Researcher: What is the target?

Modeller: A bacterial transcriptional regulator of the CopY family, possibly just one domain of it.

Researcher: These are the starting sequences.

Target: MAPLPNYRPRQLSLGPLETEILEIVWELGITTVKDVHERILSDPNRELAYTSVTTVLRRLTDKGWLTCNKQERAFYWQALLTREQAQAILAYDRLNRFLAIGNPDIVASFADSLDTASLDQIDAIASRLDAIRRQREGQQ

Binder, a 67-residue helical minibinder: SREALRRARKIARKAKRVLDRIDAVVREFGLDALEEPELRQLRRIHEEIYAAAVAFVAELERELARQ

Predicted starting complex, target first:
């Protein structure tokens, strides 16, 4: 997992179309509405309005995932983070939400007991697997 | 904070211990262990916990180093 970047988007939640378009921007690099739209429509089963791409690119920019620059009467978008950096931020956010949502005593109890119940479960599974193996060996 | 760092390190260490034990069971029982639904679910859950905890530890260590 990549280390966390210094920069964090203002809004981390992404819908399905936002996720798809962000992935395309990572693929294309510095890009335009036209290039993103053409990339989506390269799938012959796909339909999407050009204006929908514009709207999503602006929303991703407002959320802090993209930056938009105007050059020679055209708008260009690029991602502020690599795909790997984005993955690290989202993993960090999931842990933060887990730690923040629970009662502090519940989180501390979870941390203290995380391995005990799971190790017991794994040992029970291993015992069942061992019994099956011995039964097979006894039949041979 | 230092308490958050301590908790995140504990979570990472404990998740790693669980993953190591799962790996040991897979090495011993092979395909039977790999196909065991309960074990696969435990691995998935603890891989996610471990990855998140390690990322959080790295961020907190960096923040403390800047102080």
């Amino acid at each position: 997992m990549a280390p966390l970047p210094n920069y964090r988007p203002r809004q981390l939640s992404l819908g399905p179309l936002e996720t798809e378009i962000l992935e395309i921007v990572w693929e294309l690099g510095i890009t335009t509405v036209k290039d993103v739209h053409e990339r989506i429509l390269s799938d012959p089963n796909r339909e999407l309005a050009y204006t929908s791409v514009t709207t999503v690119l602006r929303r991703l920019t407002d959320k802090g995932w993209l930056t938009c620059n105007k050059q020679e009467r055209a708008f260009y978008w690029q991602a502020l983070l690599t795909r790997e950096q984005a993955q690290a931020i989202l993993a960090y956010d999931r842990l933060n939400r887990f730690l923040a949502i629970g009662n502090p005593d519940i989180v501390a109890s979870f941390a203290d007991s995380l391995d005990t119940a799971s190790l017991d479960q794994i040992d029970a599974i291993a015992s069942r697997l061992d019994a099956i193996r011995r039964q097979r060996e006894g039949q041979q | 904070s230092r308490e958050a760092l301590r908790r995140a390190r504990k979570i990472a260490r404990k998740a790693k211990r669980v993953l190591d034990r799962i790996d040991a069971v897979v090495r011993e029982f092979g395909l039977d262990a790999l196909e065991e639904p309960e074990l696969r679910q435990l691995r998935r859950i603890h891989e996610e916990i471990y990855a998140a905890a390690v990322a959080f530890v790295a961020e907190l260590e960096r923040e403390l180093a800047r102080q």

Where is the site?

Modeller: Mainly on the target's helices from Q87 to R136, plus its N-terminal residues M1 to L4. The binder meets it chiefly with helices 1 and 3. All structures and binding effects here come from computation rather than measurement.

Researcher: The starting design is the current lead. Is the variant with A52→I and F56→D an improvement?

Modeller: No, it's predicted to be on par, so the lead stays. Both positions are in binder helix 3. The larger I52 leans against target Y92, where alanine met L95. F56 covers target Y92, L95, N96 and L99, whereas the short, charged D56 only grazes N96. Isoleucine may offset the lost ring, but the contacts don't really explain the tie.

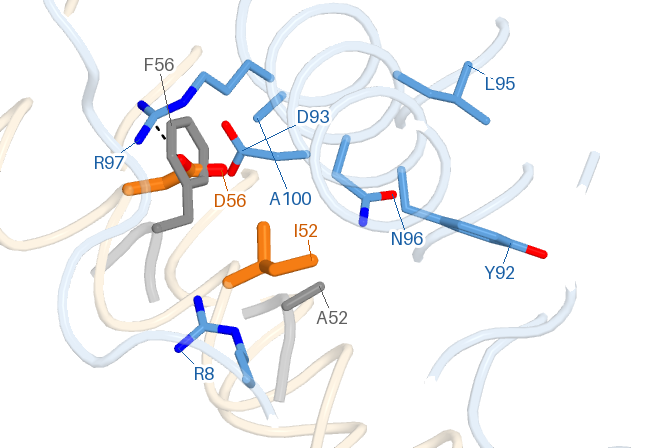
A52→I and F56→D near target Y92, L95 and N96, with old side chains gray, new ones orange and target residues blue. Only one of the repeated predictions is pictured each time, with dashes for its possible hydrogen bonds; some don't hold up in repeat predictions, and the text doesn't count them.

Researcher: Do E3→R and F56→I leave binding intact?

Modeller: Yes, and they're predicted to improve it, so both enter the current lead. In helix 1, E3 has no lasting contact, while R3 brushes target P104. I56 keeps the ring's partners, target Y92, L95, N96 and L99, and binder A55 now reaches Y92 too. A compact hydrophobic side chain may let helix 3 settle against this patch, though either edit could supply the gain.

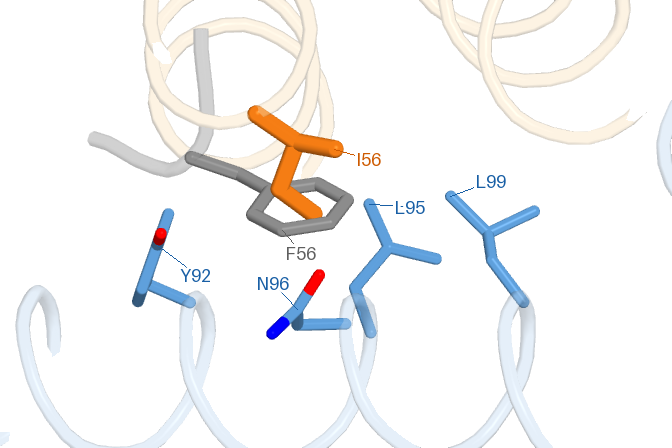
F56→I beside target Y92, L95, N96 and L99.

Researcher: With K10→Y and R21→I, is the binder tighter or looser than the current lead?

Modeller: Much looser, by prediction, and the lead is unchanged. On helix 1, K10 touches target A111 and forms a salt bridge with D112. R21 lies along target L119 and I122 and bridges to D123. The variant can't be placed reliably on the target. Both replacements are uncharged, so losing those pairings is a plausible cause.

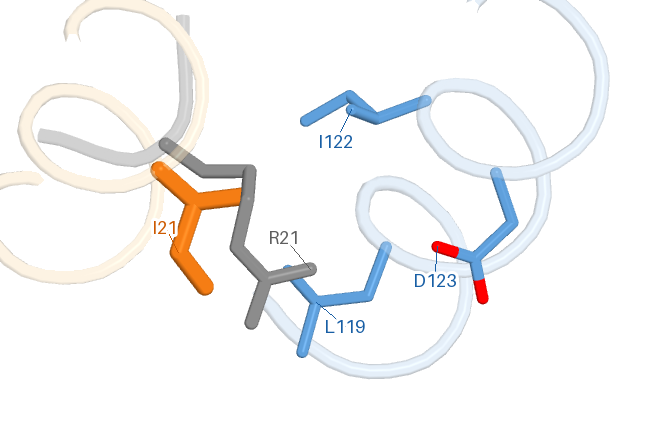
R21→I beside target L119, I122 and D123.

Researcher: Would R7→E with E47→G make binding worse or better?

Modeller: Better, in the model, and both carry forward. E7 in helix 1 keeps arginine's contact with target V107 and A108 but loses its hydrogen bond to the P104 backbone. Position 47 in helix 3 only skims target M1, before and after. Binder A51 leaves M1, while R3, K10 and I11 gain contact with target P104, D112 and L114 respectively. Helix 1 may sit more snugly, but neither edit can be credited alone.

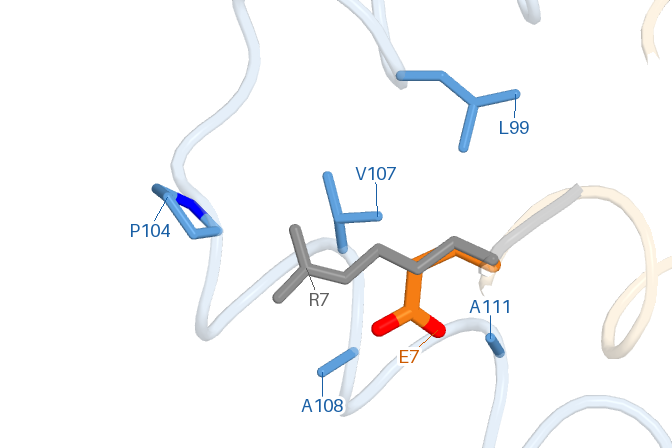
R7→E near target P104, V107 and A108.

Researcher: Are F29→N and A53→L a gain-of-affinity pair?

Modeller: No, predicted affinity falls sharply, and neither is kept. F29, late in helix 1, spreads across target A126, L129, D130 and R133. A53 in helix 3 just reaches target L95. No dependable complex emerges for the variant. A small polar asparagine probably can't replace the ring's broad surface, and leucine might also crowd its neighbours.

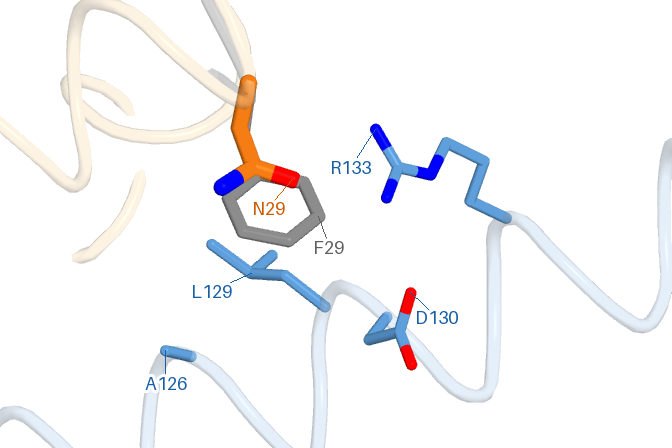
F29→N, laid onto the earlier design's pose, beside target A126, L129, D130 and R133.

Researcher: Does the next step, E7→Q with I22→L, improve on the current lead?

Modeller: No, it's computed to be level, so the lead holds. In helix 1, Q7 rests on target V107 and A108 as glutamate does, and L22 meets target I122 as isoleucine does. This suggests that position 7 needs no negative charge and that position 22 accepts a different hydrophobic shape.

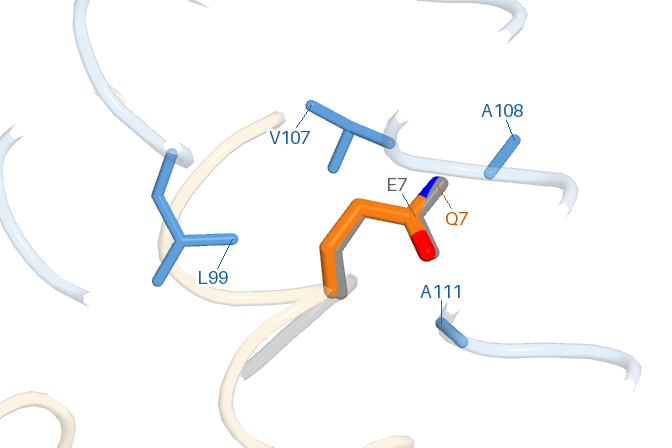
E7→Q beside target V107, A108 and A111.

Researcher: Does binding survive I11→L and E38→N intact?

Modeller: No, it's predicted to be badly impaired, and both are dropped. I11 in helix 1 nestles among target L95, F110, A111 and L114, but leucine retains only F110 and A111. In helix 3, E38 forms a salt bridge with target R128, while neutral N38 merely brushes I125 and R128. Other contacts shift both ways, including a new bridge from binder R3 to target D105. A poorer hydrophobic fit, the lost R128 pairing, or both could be responsible.

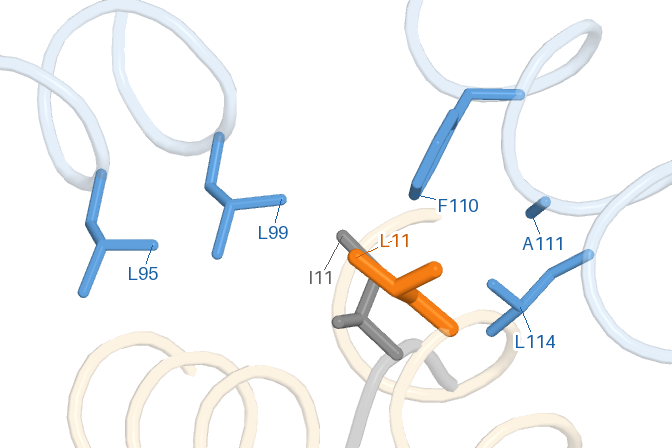
I11→L among target L95, F110, A111 and L114.

Researcher: Do K14→E and L42→H give a tighter or a looser binder?

Modeller: A far looser one is expected, with no trustworthy bound arrangement, so the lead stays. K14 in helix 1 lies along target L114, hydrogen-bonds to the D112 backbone and forms a salt bridge with D115. Glutamate would face those aspartates with a like charge. In helix 3, L42 sits against target Q121 and I122, where a more polar histidine may fit poorly too.

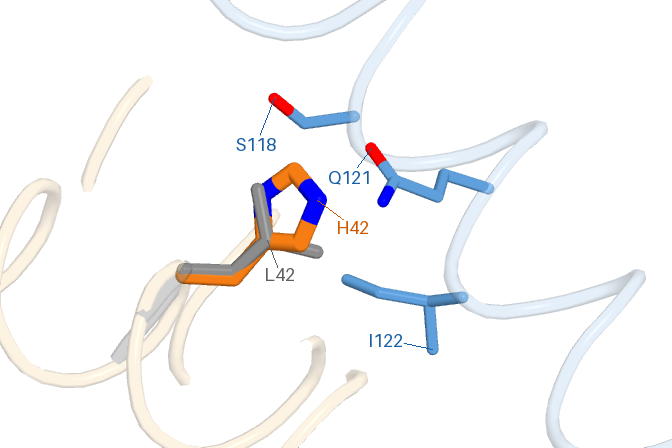
L42→H, laid onto the earlier design's pose, beside target S118, Q121 and I122.

Researcher: Would E7→Y and A52→S make it worse or better?

Modeller: Worse, by prediction, so neither is adopted. Y7 keeps the contacts with target V107 and A108, though binder K10 fits less closely against target D112. A52 is tucked against target A91, Y92 and L95. Serine keeps L95 and hydrogen-bonds to the A91 backbone, but loses Y92. Burying a hydroxyl there may cost more than the bond repays, although this step can't separate the edits.

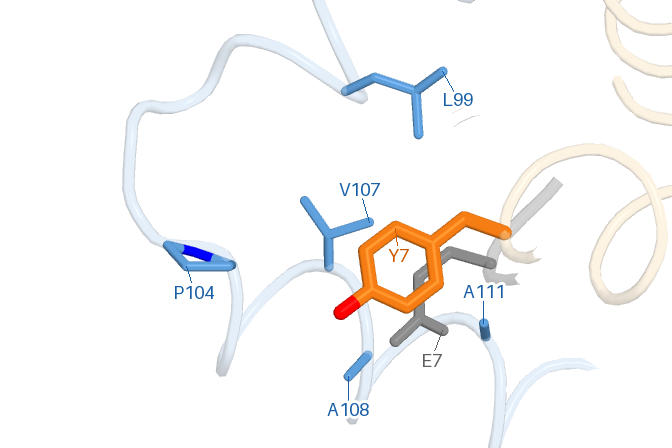
E7→Y near target P104, V107 and A108.

Researcher: Do E48→L and A51→N raise affinity?

Modeller: Yes, predicted affinity improves, and both join the current lead. In helix 3, E48 only grazes target M1 and Q87, whereas leucine lies against Q87. A51 has no persistent partner, but asparagine hydrogen-bonds to the backbone of target A2. Binder A52 loses contact with target L95. The added nonpolar contact and the link to the target's N-terminus may both help secure this edge.

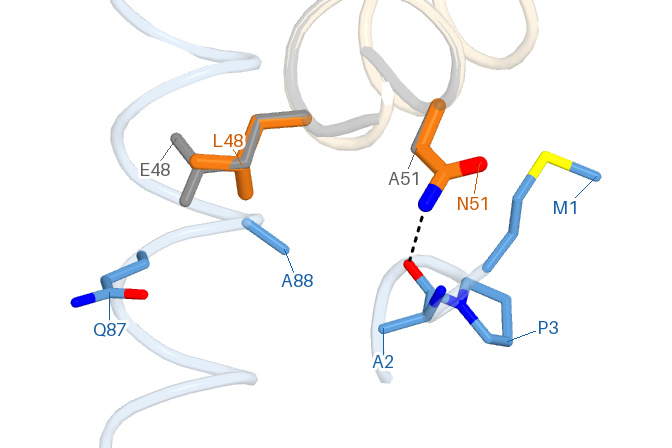
E48→L and A51→N near target M1, A2 and Q87.

Researcher: Is the variant with A4→R and R43→Q an advance on that?

Modeller: No, the prediction is a tie, and the lead stands. In helix 1, A4 hardly reaches target L99, while the longer arginine lies against L99 and A100. Position 43 in helix 3 stays clear of the target either way. Binder E36 and L42 also pick up target L129 and S118, so extra contact evidently needn't bring a gain.

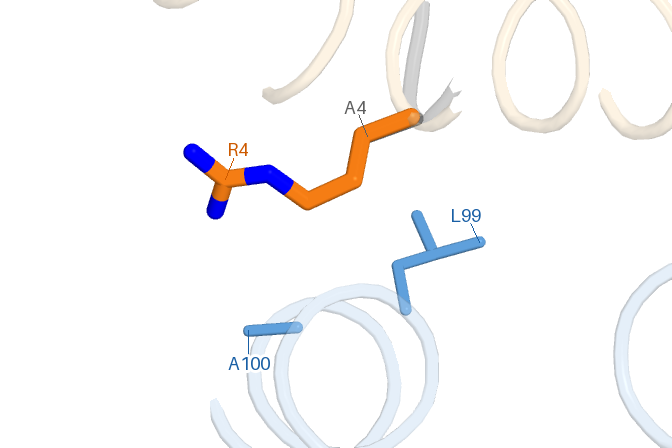
A4→R beside target L99 and A100.

Researcher: Do K10→R and A15→E preserve binding?

Modeller: No, modelled binding suffers heavily, and both are discarded. R10 keeps the salt bridge to target D112 but loses lysine's close fit against A111 and D112. A15, also in helix 1, just touches target L114, and glutamate there puts a negative charge near D115. Binder I11 loses target F110 and A111, and binder E7 nears the like-charged target D105, although R3 gains a bridge to it. Repulsion may be unseating the helix, but the arginine could contribute.

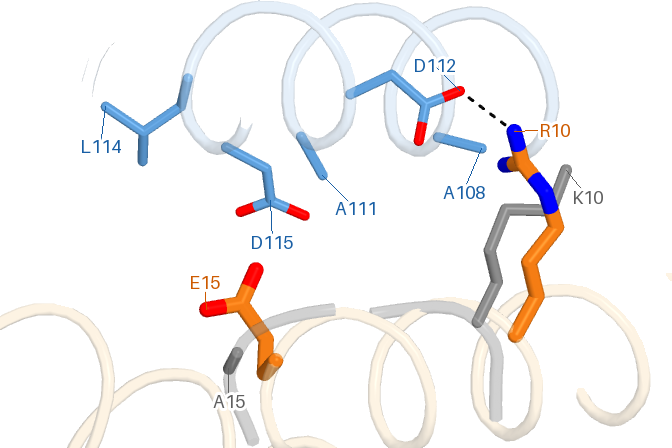
K10→R and A15→E near target A111, D112, L114 and D115.

Researcher: Relative to the current lead, is I22→V with A55→V tighter or looser?

Modeller: Neither; predicted affinity is about equal, so nothing changes. V22 still meets target I122, and V55 in helix 3 touches target L4 and Y92 just as alanine does. Binder E59 gains a hydrogen bond to Y92 without evident benefit. Both edited positions seem to tolerate small changes in hydrophobic bulk.

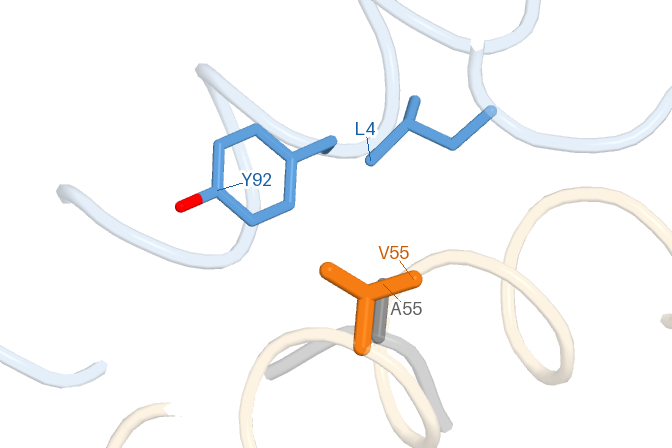
A55→V beside target L4 and Y92.

Researcher: Would I11→Y and L42→F be for the worse or the better?

Modeller: Much worse, as computed, so the lead remains. Y11 keeps target F110, A111 and L114 and adds L95 and L99. F42 keeps target Q121 and I122 and adds S118. Binder K10, however, loses its snug fit against target D112. The longer reach doesn't explain the drop, though one or both rings may be too bulky for the helices to seat well.

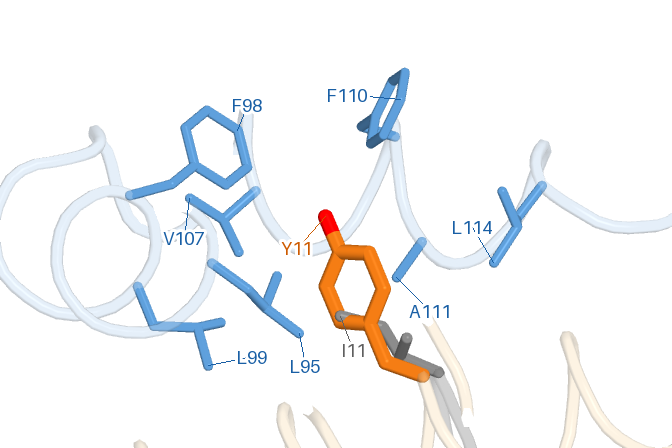
I11→Y among target L95, L99, F110, A111 and L114.

Researcher: Is there an affinity gain from combining A4→R and E7→Y?

Modeller: No, predicted affinity is about unchanged, and the lead stays. R4 again reaches target L99 and A100, and Y7 rests on V107 and A108. Binder A52 regains target L95, while R3 and K10 loosen against target P104 and D112. Tyrosine's acceptability here hints that serine caused the earlier loss with A52→S, but the partner edit and the lead both differ.

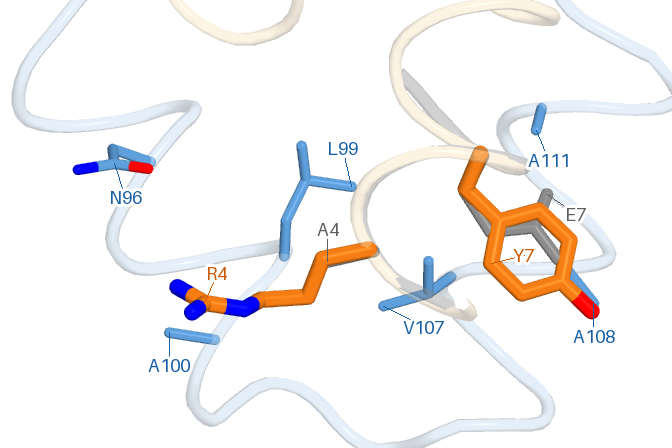
E7→Y and A4→R near target L99, A100, V107 and A108.

Researcher: Does R3→H with L42→M improve on the current lead?

Modeller: No, it's expected to bind comparably, and isn't adopted. H3 touches target P104 as arginine does. M42 keeps target Q121 and I122 and adds S118. Those are the partners phenylalanine has, so a flexible chain may fit where a ring doesn't, though both ring variants at 42 also carry another interface edit.

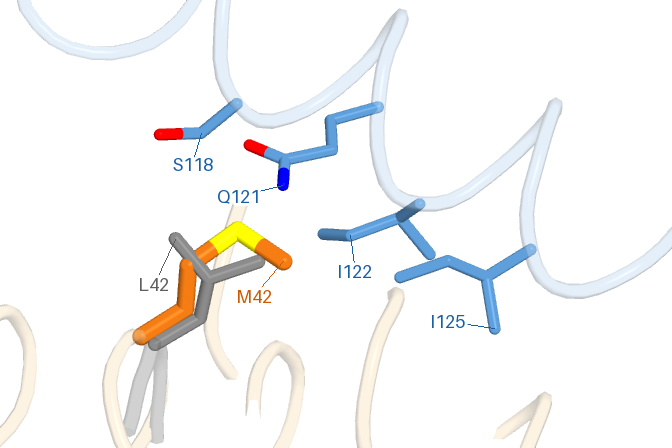
L42→M beside target S118, Q121 and I122.

Researcher: Is binding left intact by V18→N and E59→L?

Modeller: No, the prediction is a severe loss with no clear docking position, so both are set aside. V18, midway along helix 1, fits against target D115, S118 and L119. E59 in helix 3 only skims target Y92. A polar amide in valine's close-fitting spot seems the likelier problem, but it isn't tested alone.

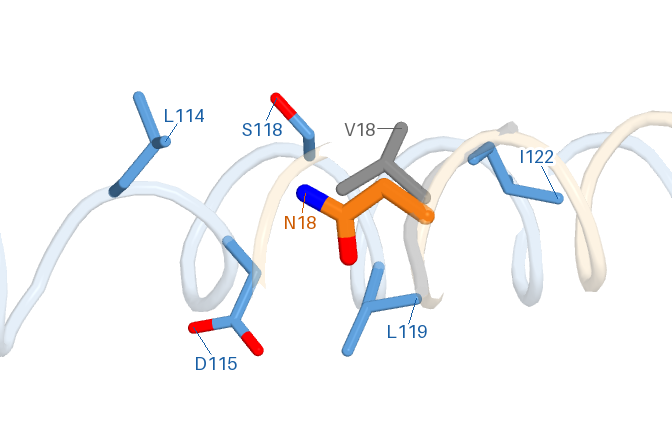
V18→N, laid onto the earlier design's pose, beside target D115, S118 and L119.

Researcher: Do E36→W and L39→S tighten or loosen binding?

Modeller: They're predicted to loosen it greatly, and the lead holds. E36, in the loop before helix 3, lies against target I125 and forms a salt bridge with R128. L39 in helix 3 meets target I122. The variant's placement is too uncertain to read contacts from, but tryptophan can't supply the charge and serine offers little hydrophobic surface.

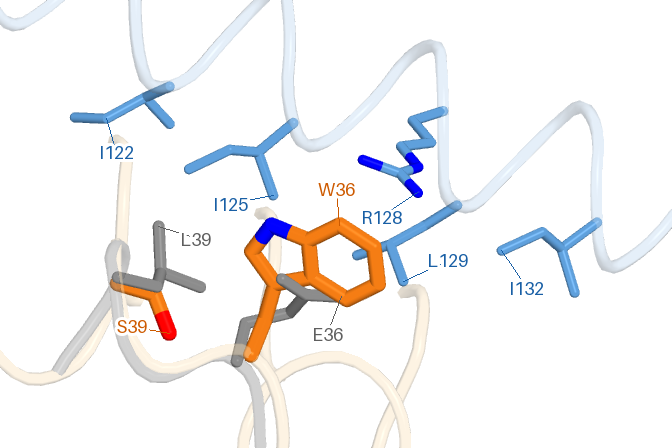
E36→W and L39→S near target I122, I125 and R128.

Researcher: Which design is best overall?

Modeller: The one carrying E3→R, R7→E, E47→G, E48→L, A51→N and F56→I. It has a confidently modelled interface and is predicted to bind far better than the start.

Final sequence: SRRALREARKIARKAKRVLDRIDAVVREFGLDALEEPELRQLRRIHGLIYNAAVAIVAELERELARQ

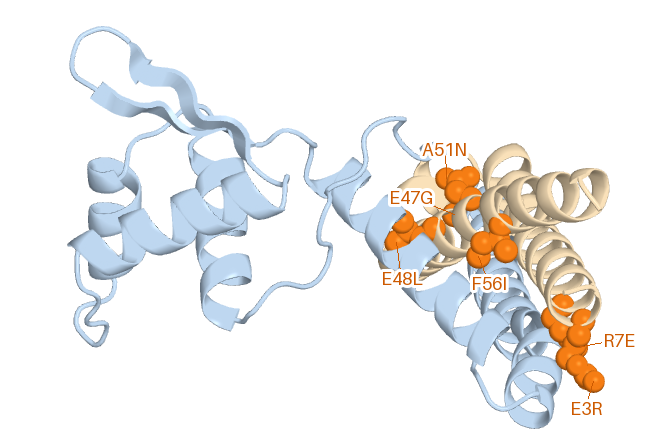
The final complex, with the target pale blue, the binder pale orange and side chains that differ from the start as orange spheres.

Researcher: What does this target want from a binder?

Modeller: Since edits come in pairs, each position's role is an inference. The predictions favor an aliphatic core, with binder I11 against target F110, A111 and L114, V18 against L119, and L39 and L42 against I122. Binder F29 adds an aromatic surface over target A126 and L129.

They also favor matched charges: binder K10, K14, R17 and R21 along target D112, D115 and D123, and binder E28, D32, E36 and E38 facing target R128, R133 and R136.

The predicted gains come around the binder's N-terminus and along helix 3, including I56 on the target's Y92 patch, L48 against target Q87 and N51 bonding to the target A2 backbone. Binder positions 4, 7, 22, 43 and 55 appear tolerant. The predictions argue against acids at binder 14 or 15, removing salt bridges, replacing K10 or I11, rings at 42, and polar residues at 18, 29, 39 or 52.